Nanobody design against a DUF3885 domain-containing protein

Target, a DUF3885 domain-containing protein from Actinomycetes: MTEDEVLALSALWRTRWGGSPVANELPARHADRWVRFHSLPESKRYAETEEEYGVVLGRHRCVLAELGARQGLYVIAGYFADARVGASPDPRVHPGAVPWLTIEPSERSYFEIPLTLWVARASFDGHALDPLLRRVADDDLGNVIIAPPDLKWLYHPYDGGADVIAPTVQERDALRRRHADWLSAHPSGL

Starting nanobody: QVQLQESGGGLEQPGGSLRLSCATSGVPLRDVKVGWYRQAPGKQRELVATFLGRRITLYADFVEGRFTISRDNAKNTVYLQMNGLRPEDTAVYYCHAKPRRGYDLLSISYWGQGTQVTVSS

Here is the predicted structure of the unmutated complex.
């Protein structure tokens, strides 16, 4: 991505979503179009076998496909420049990523130091996102947001599942009904 | 309800070692993020070491490679191995827990009562 493309992303994000792209804050801001899916049966948080990783990755790919993920996706991820490991993108996991912006922590943040967001363009092509999604599943990569070129929906995978902000309330409801078995048993959907 | 109990503090000589423990109860350790902070007399509480992810750790600059944070999920305990102790490491050491995403009943942070570390000649 060029500097002009990064500026265009910033302008589009400001127009479509507003606010800072802190992934864990999106559900509260867009609750009317939000649904959360868990990654494993019984709300198990972490995969322990390759079979379980297959379930985690399969659920992510399934929902992304149903959202209409195709070409030109934005793939956003957070990195800690001051960390000993994972301070910047691994090209095999987040290829072509460039810096976008830095988020300062607040009292409500799950992070304690500034978080630098990097962004790449990617195509949704079979298993192409699996290396990145696997890092997310292991809690080795955070603040991940996957979105189409027009930013009409947001997909936030995390180490226990994914948050979806659907394009409409109706599409959110359809996703929720289709994957009822992936929902939390918790009364608030978390 | 998450509860934290620190232990392992004490008096040590410069260059000595201590191992602090933070026993966590009320939730499995894998469902919380736990870190170590310290507060010296007359100073603000400051980060010493924390997990940013399962395998990603952060250390304050003053640690200078002397301390190591680790955890044992089976014992529900987080550790701070402190080597090469200096007089300026004298402080009360606290563990701090913050719930991971998706655990909304524990969206606030929790502090232990602290354990005193004193490094003197």

The site combines acidic target residues (D139, D140, D159), basic ones (R45, R84) and aromatic ones (Y46, F80, Y110, Y158). The binder starts with CDR1 at R45, CDR2 around F80 and D140, and CDR3 reaching Y110, Y158 and D159. Numbering is sequential along each chain, not by an antibody scheme.

All structures and effects on binding here are computational predictions, not measurements. Each trial is compared with the parent, the best design so far.

Trial 1. G102A, in CDR3, is predicted to leave binding about the same, so the starting design stays the parent. The glycine grazes target R36, R45 and L190, and the alanine only brushes N24. A methyl group seems tolerable here but adds little.

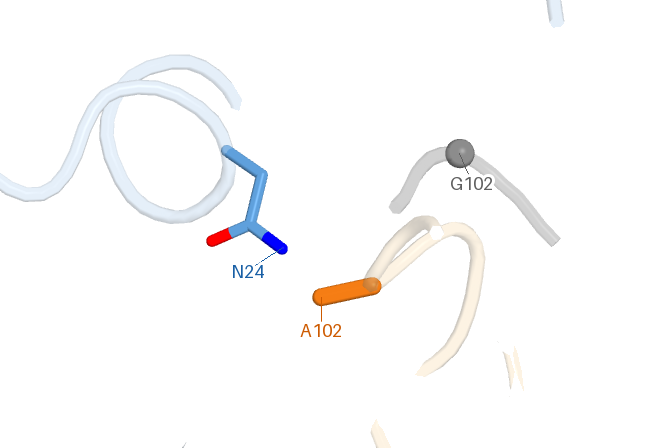
G102A near target N24, with the parent laid onto the new pose; close-ups show old side chains in gray, new ones in orange and target residues in blue. These views use one predicted model apiece and draw its polar contacts as dashes; the discussion ignores those that don't recur across predictions.

Trial 2. Together, L58N, R100Y and D104Y are predicted to diminish binding sharply and are dropped. In the parent, binder L58 rests on target I113, D104 rests on target L190, and R100 forms salt bridges with target D139 and D159. The variant has no reliable pose, so the cause stays open.

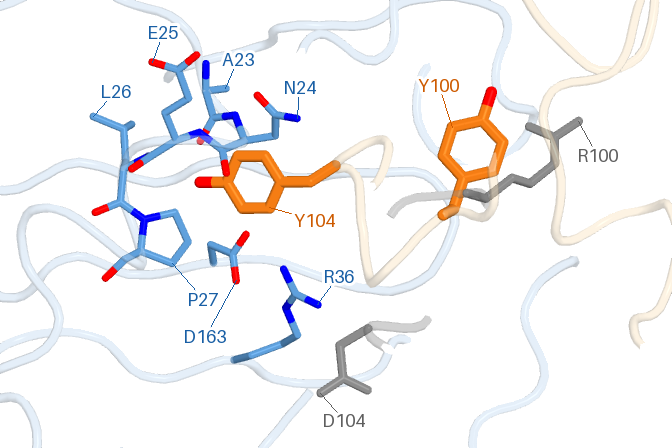
D104Y and R100Y laid onto the parent's pose, with target N24, P27, R36 and D163.

Trial 3. With R55N, Y59H and R100W, predicted binding hardly moves, and the parent stands. Binder N55 gives up the salt bridge to target D140, while H59 makes a backbone hydrogen bond to target R84. Binder W100 lies against target D139 instead of pairing with it and D159. Neither arginine is indispensable in this combination.

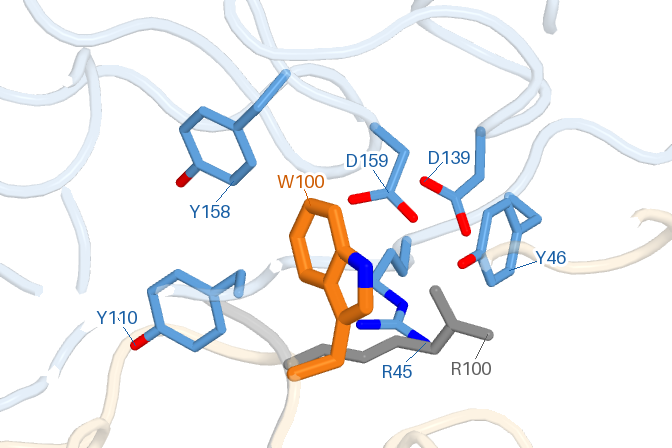
R100W with target R45, Y46, D139 and D159.

Trial 4. K33P, in CDR1, is predicted to diminish binding and is not kept. The lysine only skims target Y110, and the variant cannot be placed with confidence. So light a contact explains little; proline may instead distort the binder's backbone.

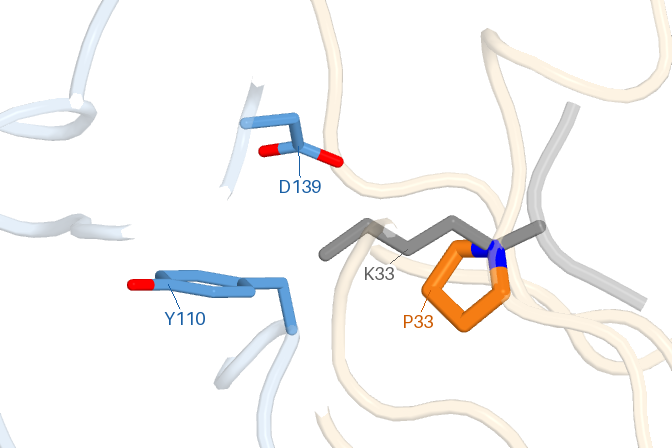
K33P with target Y110 and D139.

Trial 5. R30D, R55S and R101S make no appreciable difference to predicted binding, and the parent is unchanged. Binder D30 settles against target Y46, and S55 replaces the salt bridge to target D140 with hydrogen bonds. Binder S101 keeps a hydrogen bond to target H156 but loses the arginine's packing on N24, H156 and Y158. Gains and losses may cancel.

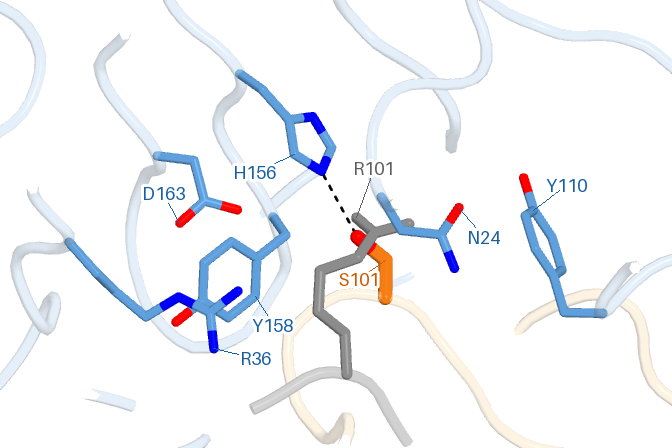
R101S with target N24, Y110, H156 and Y158.

Trial 6. The combination of K33P, R54F and D104S is predicted to diminish binding and is discarded. No dependable pose emerges. In the parent, binder R54 leans on target Y46 and bonds backbone to backbone with target D139, while D104 meets target L190. K33P alone has a similar effect, so little can be said about the other mutations.

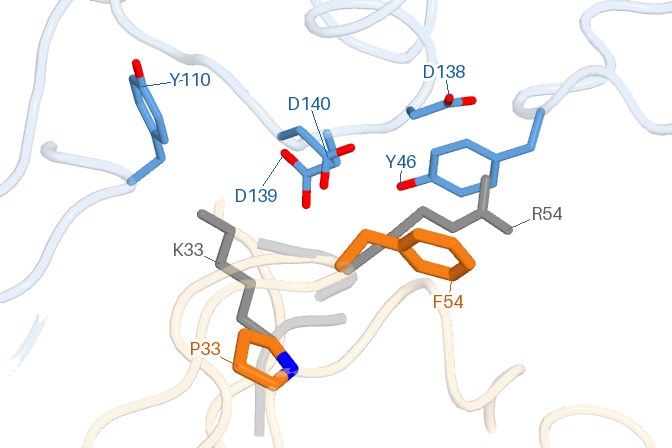
R54F and K33P with target Y46, Y110 and D139.

Trial 7. R55D, R101L and L106E are predicted to boost binding greatly, and this variant becomes the parent. Binder L101 loses the arginine's hydrogen bond to target H156, but keeps its packing on N24, H156 and Y158 and adds Y110. Leucine plausibly suits these aromatic surroundings. Binder D55 sits near the like-charged target D140, and E106 makes no lasting contact. Elsewhere, binder L52 reaches target E112, and binder Y59 and D61 bond with target R84. No mutation can be credited alone.

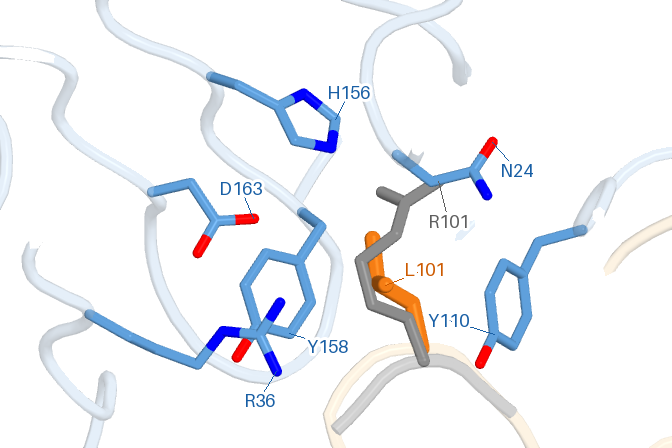
R101L with target N24, Y110, H156 and Y158.

Trial 8. On its own, G102P is predicted to diminish binding severely, so it is dropped. The proline presses on target Y158, but the pose shifts and the newly gained contacts with target E112 and R84 disappear. Since alanine was tolerated earlier, the likely problem is proline's rigid ring or extra bulk.

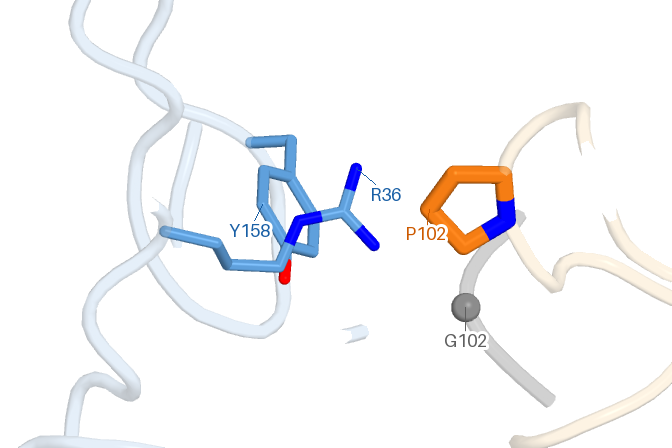
G102P with target R36 and Y158, with the parent laid onto the new pose.

Trial 9. L52F, R100N and D104T are predicted to diminish binding greatly and are not carried forward. In the parent, binder L52 nestles among target F80, E112 and I113, R100 pairs with target D139 and D159, and D104 touches target L190. Phenylalanine may crowd the first spot, but the variant lacks a trustworthy pose to show it.

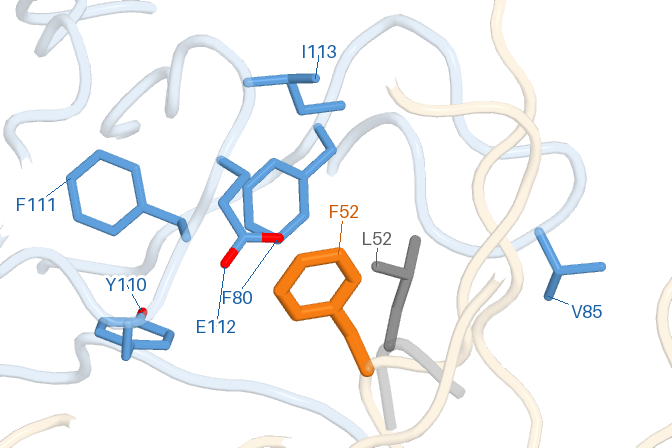
L52F with target F80, V85, E112 and I113.

Trial 10. A predicted boost in binding follows R30D, I56L and S107P, making this the new parent. Binder D30 lies against target Y46, and L56 keeps the isoleucine's contacts with target F80 and V85. Unlike the serine, binder P107 packs against target R108 and Y110, and neighboring E106 now forms a salt bridge with R108. Proline may steady this part of CDR3, though its effect is not isolated. Binder D55 no longer sits close to target D140, and R54 loses its backbone bond to target D139.

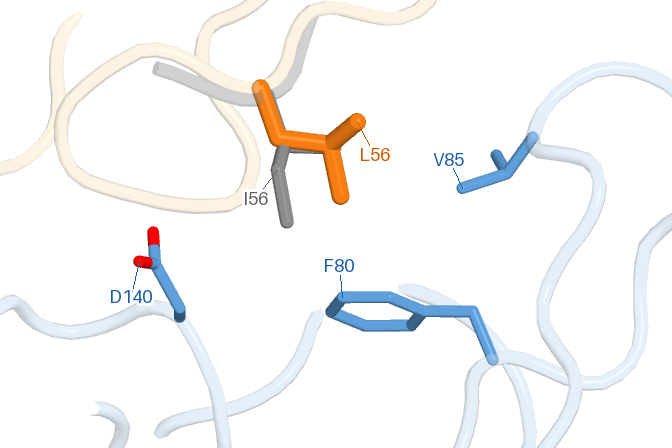
I56L with target F80, V85 and D140.

Trial 11. D30E, R54Y and G102E are predicted to diminish binding steeply, and the parent is retained. In the parent, binder D30 and R54 both rest on target Y46, R54 also meets target D139, and G102 has only glancing contacts. Glutamate may be too large at 102, but the variant's pose is too uncertain to tell.

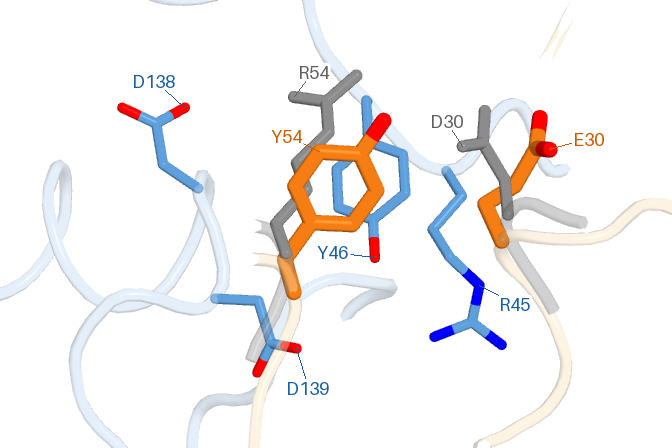
R54Y and D30E with target R45, Y46 and D139.

Trial 12. R100V, P107Y and I108P are set aside, being predicted to diminish binding heavily. Binder V100 loses the salt bridges to target D139 and D159 and only grazes R45. Binder Y107 spreads over target R108, S109 and Y110, while P108 loses a faint contact. The pose shifts, and binder K33 switches from target E112 to D139. The lost arginine may contribute, although tryptophan was tolerated there in another combination.

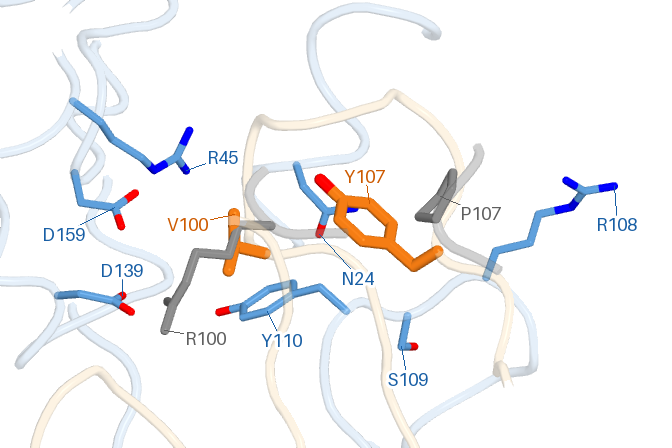
P107Y and R100V with target R45, R108, Y110, D139 and D159.

Trial 13. L52Q, Y103Q and L105M are predicted to diminish binding by a wide margin and are not kept. Binder Q52 still meets target F80 but no longer E112, while positions 103 and 105 have little contact before or after. Salt bridges from binder D31 and K33 to target R45 and E112 also vanish. A polar residue at 52 is a plausible cause.

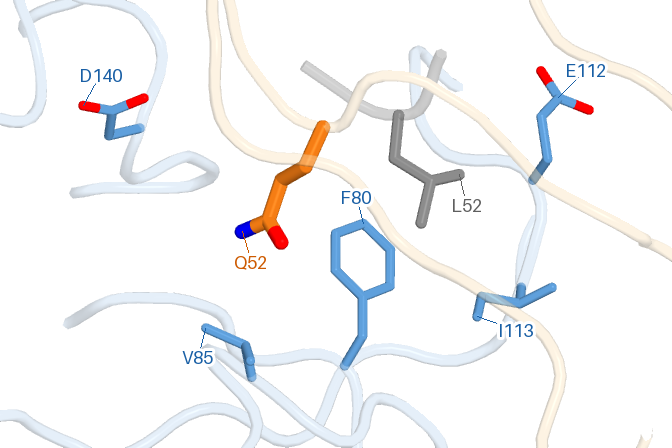
L52Q with target F80, V85, E112 and I113.

Trial 14. G53L, in CDR2, is predicted to boost binding and is carried into the parent. The glycine scarcely reaches target D139, whereas leucine packs against F80, D139 and D140, apparently filling unused space beside the aromatic ring. Binder T50 and L52 gain contacts with target E112 and I113, respectively. The gain belongs to this single mutation.

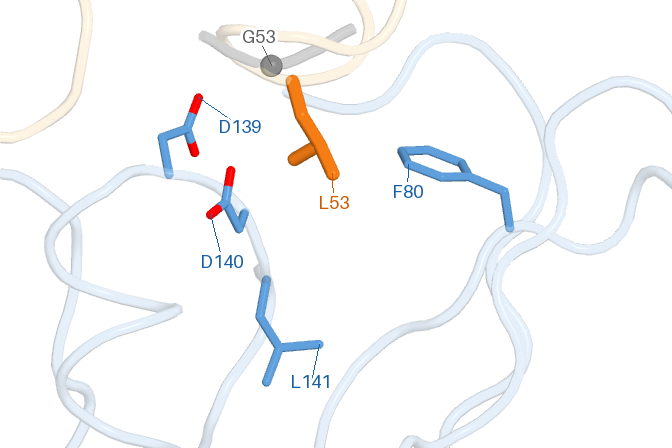
G53L with target F80, D139, D140 and L141.

Trial 15. With F51L, L101F and E106G, binding is predicted to diminish, so the parent stays. Binder F101 keeps target Y158 but trades N24, Y110 and H156 for packing on R36 and R45, suggesting that the ring fits differently from leucine. Binder G106 forfeits the salt bridge to target R108, and L51 loses a slight touch on target E112. These effects cannot be separated.

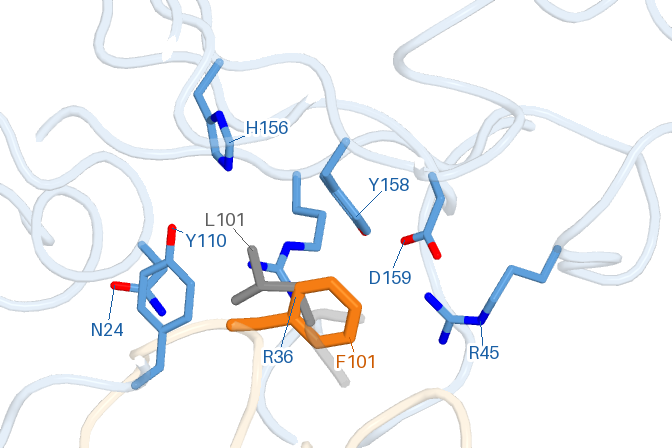
L101F with target R36, R45, Y110, H156 and Y158.

Trial 16. L52S is predicted to diminish binding drastically and is dropped. The leucine spans target F80, V85, E112 and I113, while serine reaches only F80. Binder L53 also loses target F80, and binder Y59 its bond to target R84. Alongside the phenylalanine and glutamine variants, this suggests that position 52 needs leucine's shape as well as its nonpolar character.

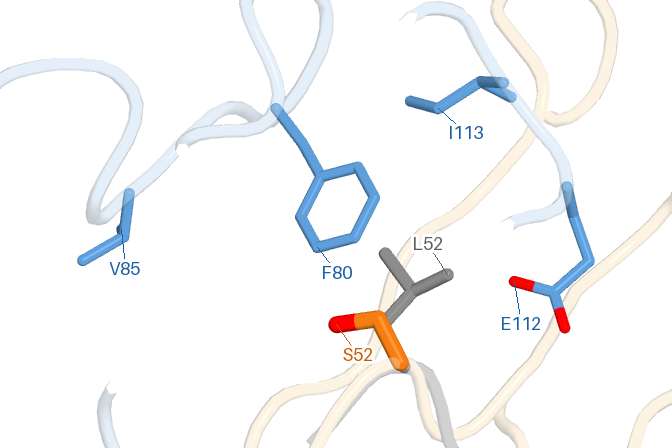
L52S with target F80, V85, E112 and I113.

The best design comes from trial 14. It carries R30D, G53L, R55D, I56L, R101L, L106E and S107P, which together are predicted to boost binding greatly over the start, with a confidently modelled interface.

Final nanobody: QVQLQESGGGLEQPGGSLRLSCATSGVPLDDVKVGWYRQAPGKQRELVATFLLRDLTLYADFVEGRFTISRDNAKNTVYLQMNGLRPEDTAVYYCHAKPRLGYDLEPISYWGQGTQVTVSS

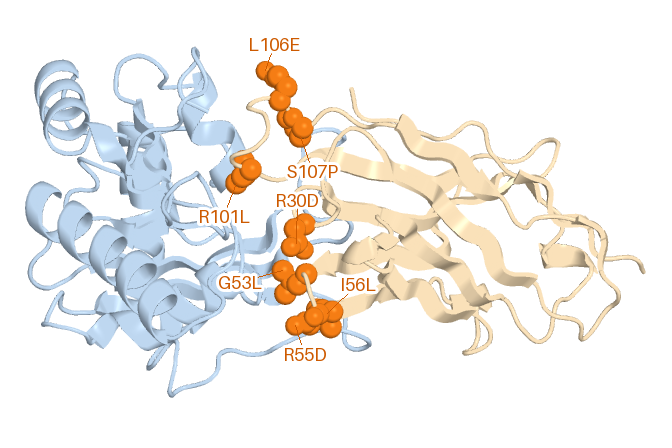
The final complex, with the target pale blue, the binder pale orange and side chains that differ from the start as orange spheres.

The predictions favor aliphatic side chains at binder 52, 53 and 56, covering the target patch around F80, V85 and I113. The evidence is most direct for leucine at 52 and 53. In CDR3, they favor leucine at 101 against target Y110, H156 and Y158, and glutamate and proline at 106 and 107 beside target R108, though these were tested only in combinations.

Complementary charges surround this packing: binder D31 pairs with target R45, K33 with E112, D61 with R84, and R100 with D139 and D159. Binder position 55 accepts several polar residues and does not need its original salt bridge.

The predictions argue against proline at binder 33 or 102 and serine at 52. Other replacements at 52, aromatics at 54, glutamate at 102 and the loss of R100 call for caution, though the evidence comes from combined mutations and is mixed for R100.